An arginine on a helix of the target lay between two acidic side chains of the binder, with a leucine resting against it. It belonged to ribonuclease VapC38 from Mycobacterium tuberculosis, and the site around it mixed positive charges, small hydrophobic side chains and exposed loop backbone. Our binder was a minibinder of 75 residues. All the structures and binding effects here were predicted; none came from measurements.

The target had this sequence: MALLDVNALVALAWDSHIHHARIREWFTANATLGWATCPLTEAGFVRVSTNPKVLPSAIGIADARRVLVALRAVGGHRFLADDVSLVDDDVPLIVGYRQVTDAHLLTLARRRGVRLVTFDAGVFTLAQQRPKTPVELLTIL

The binder began as: GRREYSDRELATTFMAAAQLYRASGGRSELARRAARRLERRMDPELLDDADYAAGFRLDMTEEEKERAAEEFLRS

This is the structural model for those sequences.
């Protein structure tokens, strides 16, 4: 079971992403073992996909929702309900606002015993904080 | 004229700098400096989206990305 970070989900969904081929290769090999989204990653996906300030080819909300429906229909998908509060004792130390979502997702993955899949090597720093995330639960592509 | 960057220009320049930085294995001082200044100029929400979108292919050559970063630092 693997929870895809927002950057991995966006890379998977959009062939204009420079990491699209890499995440598709990973997904082809691994999705039947289970892959996941959660409220934060789905919200992040819709927000980025519809933001014309970052994407010249940004789509409308209705279209982004249809893409998300299609992604969720791919075999092996599971939606992870979110029980993480950033004030919980098992959330790693956060030093700036840029780490907030990463720390949330890492904590959720750890609690569920699932992998967090990301293109962001910076998540490794959070994974080394107490409580330490086992190396097998973090995949950096 | 006035040299003011729109949100789209800030986001595009940030994504270009991020791609230069990654392509250099973290060795490009130009890319690092431009990205850090852009982070301070961008609304946090725009920056978050630009960071998630940093991997989208830009219609820019490597030289064009470098020029955009240099122009921003001189602005």
């Amino acid at each position: 079971m693997a929870l895809l970070d927002v950057n991995a989900l966006v890379a998977l969904a959009w062939d204009s992403h420079i990491h699209h081929a890499r995440i598709r290769e990973w997904f082809t090999a691994n999705a039947t073992l289970g892959w996941a989204t959660c409220p934060l990653t789905e919200a992040g996906f819709v927000r980025v996909s519809t933001n014309p300030k970052v994407l010249p080819s940004a789509i409308g909300i209705a279209d982004a929702r249809r893409v998300l429906v299609a992604l969720r229909a791919v075999g092996g998908h599971r939606f992870l309900a979110d029980d993480v509060s950033l004030v919980d004792d098992d959330v790693p130390l956060i030093v700036g606002y840029r780490q907030v979502t990463d720390a949330h997702l890492l904590t959720l993955a750890r609690r569920r015993g699932v992998r967090l899949v990301t293109f962001d090597a910076g998540v490794f720093t959070l994974a080394q904080q107490r409580p330490k995330t086992p190396v097998e639960l973090l995949t950096i592509l | 004229g006035r040299r003011e960057y729109s949100d789209r220009e800030l986001a595009t320049t940030f994504m270009a700098a991020a791609q230069l930085y990654r392509a250099s294995g973290g060795r490009s001082e130009l890319a690092r400096r431009a990205a850090r200044r852009l982070e301070r100029r961008m609304d946090p929400e725009l920056l978050d989206d630009a960071d998630y979108a940093a991997g989208f292919r830009l219609d820019m050559t490597e030289e064009e990305k470098e020029r955009a970063a240099e122009e921003f630092l001189r602005s």

Each trial made one substitution in the best binder so far, which I'll call the parent.

We began with tryptophan in place of Arg8. Should the binder carry it, the prediction went, affinity for the target would fall. Arg8, in the binder's first helix, had leaned on the target's Lys53, and the tryptophan did the same. New contacts even appeared elsewhere, including one between binder Gln19 and target Ile18. So the contacts did not explain the loss, and we kept the arginine.

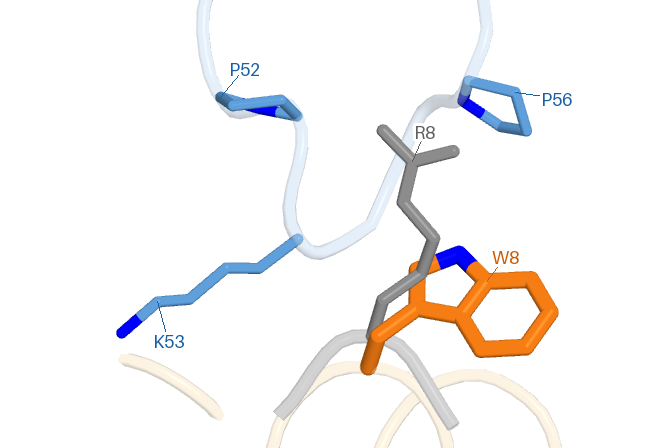
Tryptophan (orange) in place of binder Arg8 (gray), with target Pro52, Lys53 and Pro56 in blue. Here and below, any dashes link polar atoms that lie close in one sampled model; the discussion ignores those that don't recur across predictions.

The variant with glutamate in place of Arg32 was set against the parent, and its predicted binding was about the same. This position in the binder's second helix made no lasting contact with the target in either form, which probably explained why it tolerated a reversal of charge. Elsewhere, binder Arg8 picked up target Pro56, while binder Glu39 lost its salt bridge to target Arg98, the arginine I started with. The parent stayed.

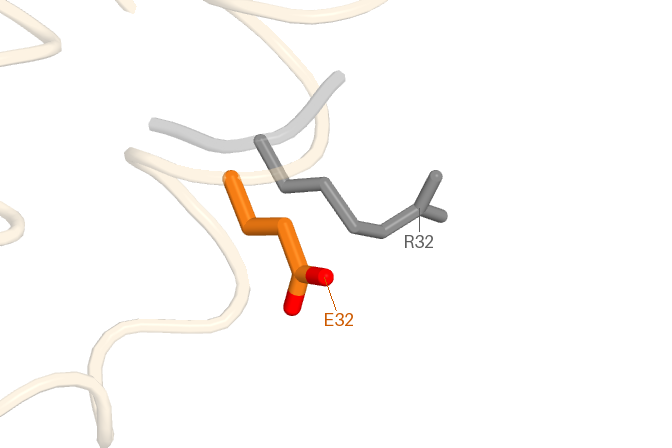
Glutamate in place of binder Arg32, with no target residue near enough to be drawn.

With histidine in place of Arg57, modelled recognition of the target was poorer. Arg57 sat in the loop after the binder's third helix, and its backbone formed a hydrogen bond with the backbone of target Ser16. Histidine kept that bond, so the contacts offered no clear cause for the decline. The substitution was dropped.

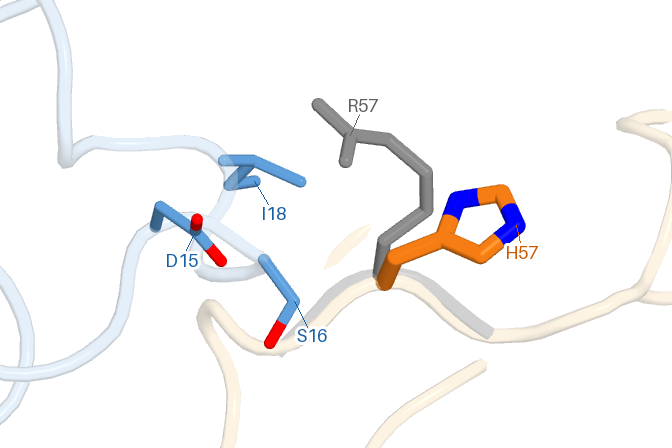
Histidine in place of binder Arg57, beside target Asp15, Ser16 and Ile18.

Next door, should the binder carry asparagine in place of Phe56, its affinity was expected to hold steady. That may surprise you, because the phenylalanine had nestled among the target's Val10, Trp14, Ser16, His17 and Leu55, and the small, polar asparagine reached only Leu55. Meanwhile, though, binder Leu47, Ala53 and Arg57 settled against target Tyr97, Leu55 and Ser16, respectively, and may have made up the difference. With nothing gained overall, Phe56 remained.

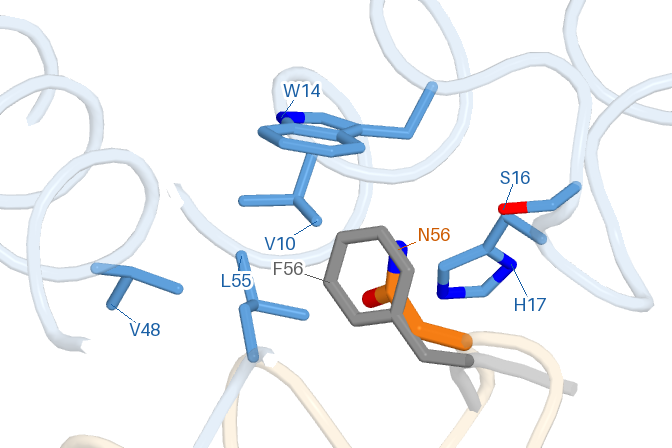
Asparagine in place of binder Phe56, among target Val10, Trp14, Ser16, His17, Val48 and Leu55.

Leucine in place of Arg57 was then compared with the parent, and computed binding was essentially indistinguishable. The backbone hydrogen bond to target Ser16 survived, and the leucine lay against both Ser16 and Ile18. Farther off, binder Pro44 and Asp49 lost touch with target Tyr97 and Val48. The position apparently did not need a positive charge, but leucine brought no advantage and was not carried forward.

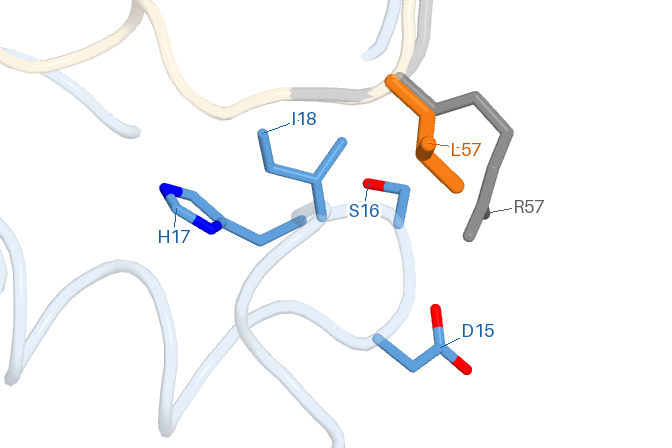
Leucine in place of binder Arg57, alongside target Asp15, Ser16, His17 and Ile18.

In the variant with glutamate in place of Asp51, predicted recognition was far poorer. Asp51, in the binder's third helix, had formed a salt bridge with target Arg98. Glutamate offered the same charge on a side chain just one methylene longer, yet the binder could no longer be placed reliably on the target. That left no trustworthy new contacts to read. My inference is that this spot depended on reach and geometry as well as charge. We kept the aspartate.

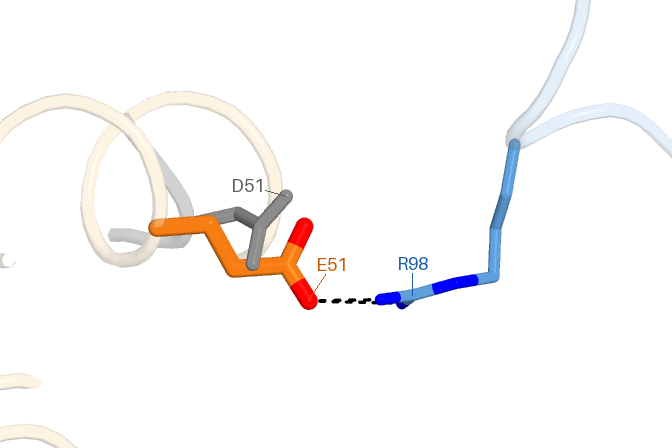
Glutamate in place of binder Asp51, with target Arg98.

Should the binder carry valine in place of Gly55, its affinity was predicted to fall steeply. The backbone of this loop glycine had been hydrogen-bonded to the backbone of target Ile18; with valine, no dependable arrangement of the complex emerged. Glycine allows close approaches and backbone angles that a branched side chain resists, and either could have mattered here. Gly55 stayed.

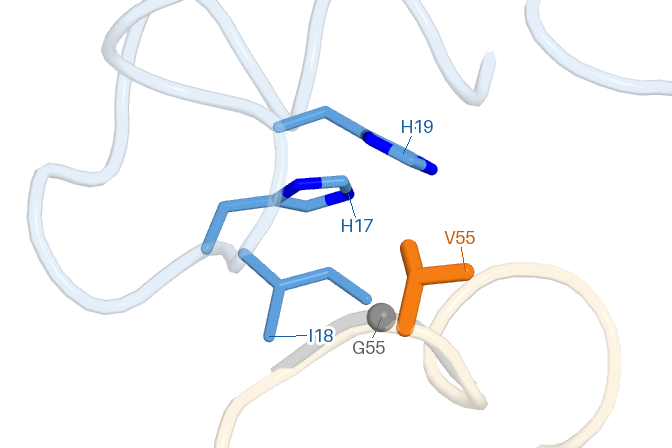
Valine in place of binder Gly55, with target His17, Ile18 and His19.

When tyrosine in place of Arg57 was set against the parent, its modelled binding was far inferior. The parent had the backbone bond to target Ser16, whereas this variant's position on the target was too uncertain to interpret. Since leucine had been tolerated and histidine had not, one reading is that flat, rigid rings suited this loop position badly. Again the parent stood.

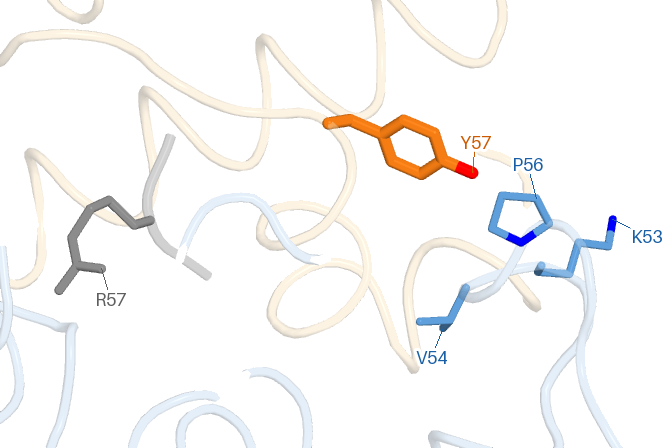
Tyrosine in place of binder Arg57, with the old binder laid onto the new pose and target Lys53, Val54 and Pro56 drawn.

With leucine in place of Arg22, predicted recognition was intact but no better. Arg22, in the binder's first helix, had only grazed the target's His19, Phe119 and Leu141. Leucine made a hydrophobic contact with Leu141, the target's terminal residue, and a little extra packing appeared elsewhere. Chain ends are often mobile, so a contact there may have been worth little. The substitution was left behind.

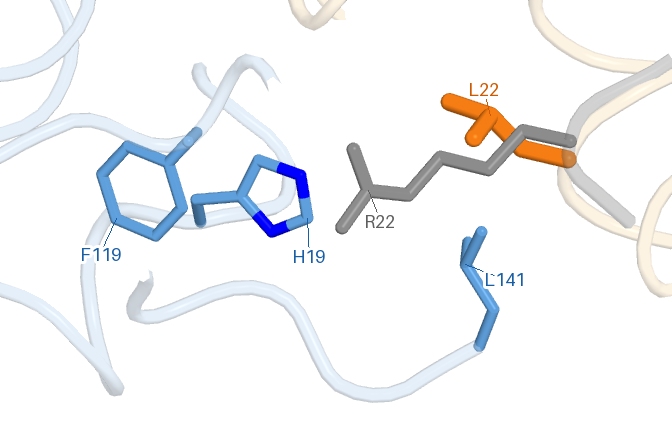
Leucine in place of binder Arg22, near target His19, Phe119 and Leu141.

Should the binder carry tryptophan in place of Tyr52, its affinity was expected to rise. From the binder's third helix, the tyrosine had rested on target Val6, Asn7 and Val48. Tryptophan kept both valines and exchanged Asn7 for Gly44. A glycine leaves a hollow on the face of a helix, and the broader indole ring plausibly filled it better. Binder Glu45 also gained a hydrogen bond from its backbone to target Arg47, while binder Asp49 slipped off target Val48. This variant became the parent.

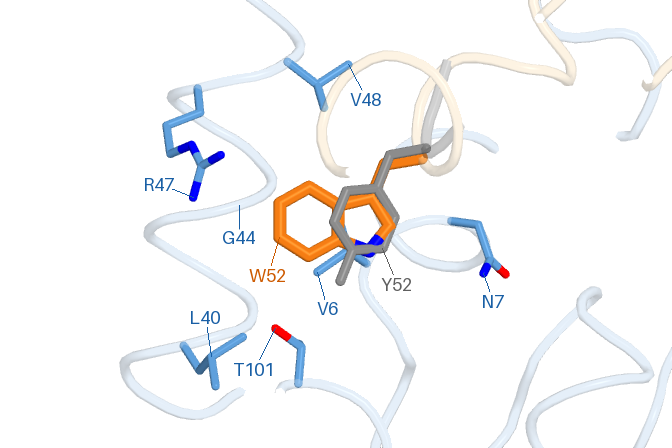
Tryptophan in place of binder Tyr52, surrounded by target residues including Val6, Asn7, Gly44 and Val48.

Glutamate in place of Arg22 was weighed against that new parent, and its computed binding was slightly superior. Here the arginine had no consistent partner on the target, whereas glutamate formed a hydrogen bond with target His19. A carboxylate is a good acceptor for a histidine's ring NH, which could account for the small gain, even though binder Phe56 lost contact with target Ser16. Glu22 joined Trp52 in the parent.

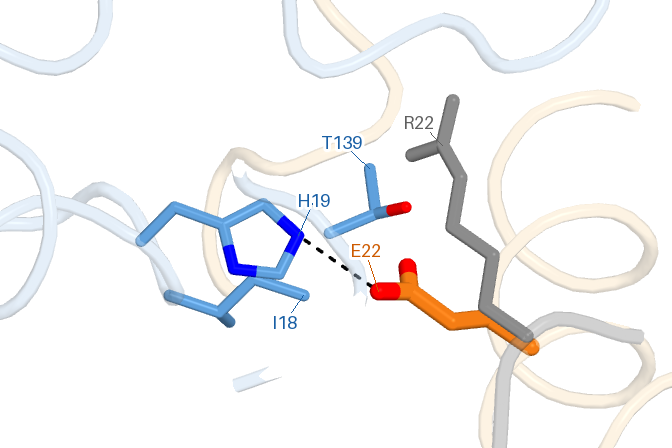
Glutamate in place of binder Arg22, near target Ile18, His19 and Thr139.

In the variant with glycine in place of Ala53, modelled recognition was better. The alanine, in the binder's third helix, had pressed against target Val54, while glycine only brushed Val48 and Val54. Binder Asp49 lost its contact with Val54 too. But binder Phe56 now reached both of those target valines. Glycine usually costs a helix some stability, so I suspect that removing the methyl group paid off by making room for the phenyl ring. Gly53 was carried forward.

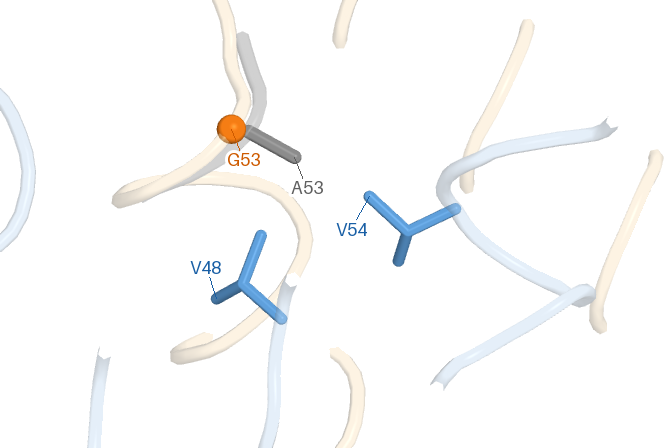
Glycine in place of binder Ala53, facing target Val48 and Val54.

Should the binder carry aspartate in place of Glu45, its affinity was predicted to stay level. This third-helix residue kept its backbone hydrogen bond to target Arg47 and added a salt bridge to it. Some packing was gained elsewhere, but the backbone bond between binder Arg57 and target Ser16 disappeared. The gains and the loss may have cancelled, and we retained Glu45.

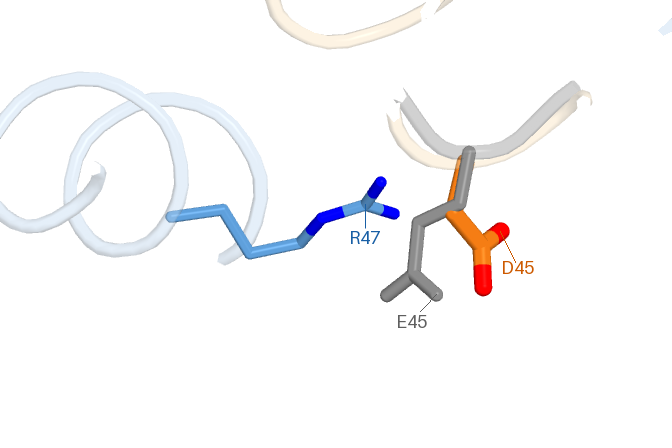
Aspartate in place of binder Glu45, beside target Arg47.

The variant with glutamate in place of Trp52 was set against the parent, and its predicted binding was inferior. Glutamate still touched target Val6 and formed hydrogen bonds with Asn7, but it gave up Gly44 and Val48. Other contacts shifted as well: binder Asp48 gained a salt bridge to target Arg47, while binder Glu45 lost its bond to that residue. Putting a charge on this largely nonpolar patch, and losing the ring, probably cost more than the new polar contacts returned. Trp52 stayed.

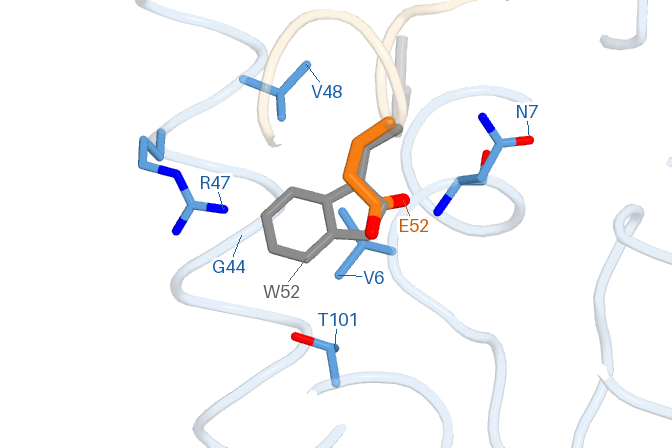
Glutamate in place of binder Trp52, among target Val6, Asn7, Gly44, Arg47, Val48 and Thr101.

The best design overall therefore carried glutamate in place of Arg22, tryptophan in place of Tyr52 and glycine in place of Ala53. Its predicted binding was far better than that of the starting design, although confidence in the modelled interface was only moderate.

Its sequence was: GRREYSDRELATTFMAAAQLYEASGGRSELARRAARRLERRMDPELLDDADWGAGFRLDMTEEEKERAAEEFLRS

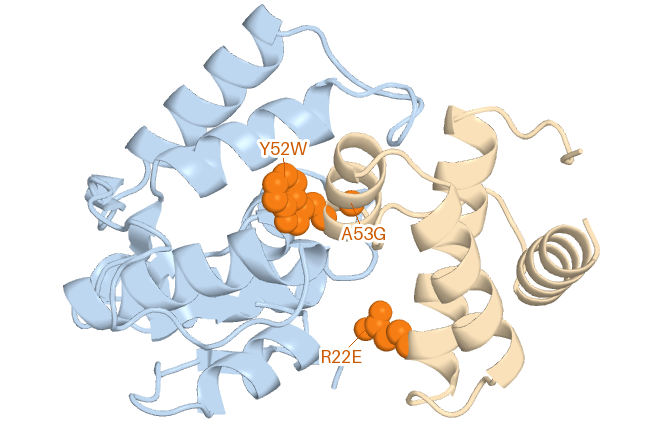
The whole final complex, with the target pale blue, the binder pale orange and the side chains that differ from the start as orange spheres.

So what did this target want? The predictions favored an interface built on the binder's third helix and the loop after it. They preferred a large aromatic side chain at position 52, over target Val6, Gly44 and Val48, and glycine at 53, apparently to give binder Phe56 room. That phenylalanine had been replaceable in the starting design, so its many contacts did not prove it essential. Around this core, acidic and basic residues paired up: binder Asp51 with target Arg98, and, though never varied, binder Asp49 and Asp7 with target Arg47 and Lys53. In the binder's loop, the predictions favored glycine at 55 and arginine or leucine at 57, where backbone met target backbone. At the edge, a hydrogen-bond acceptor at binder position 22, facing target His19, helped a little.

The same predictions argued against a longer acid at binder position 51, an acid at 52, a branched side chain at 55, an aromatic ring at 57 and tryptophan at 8. And extra contacts alone were no assurance of better predicted binding.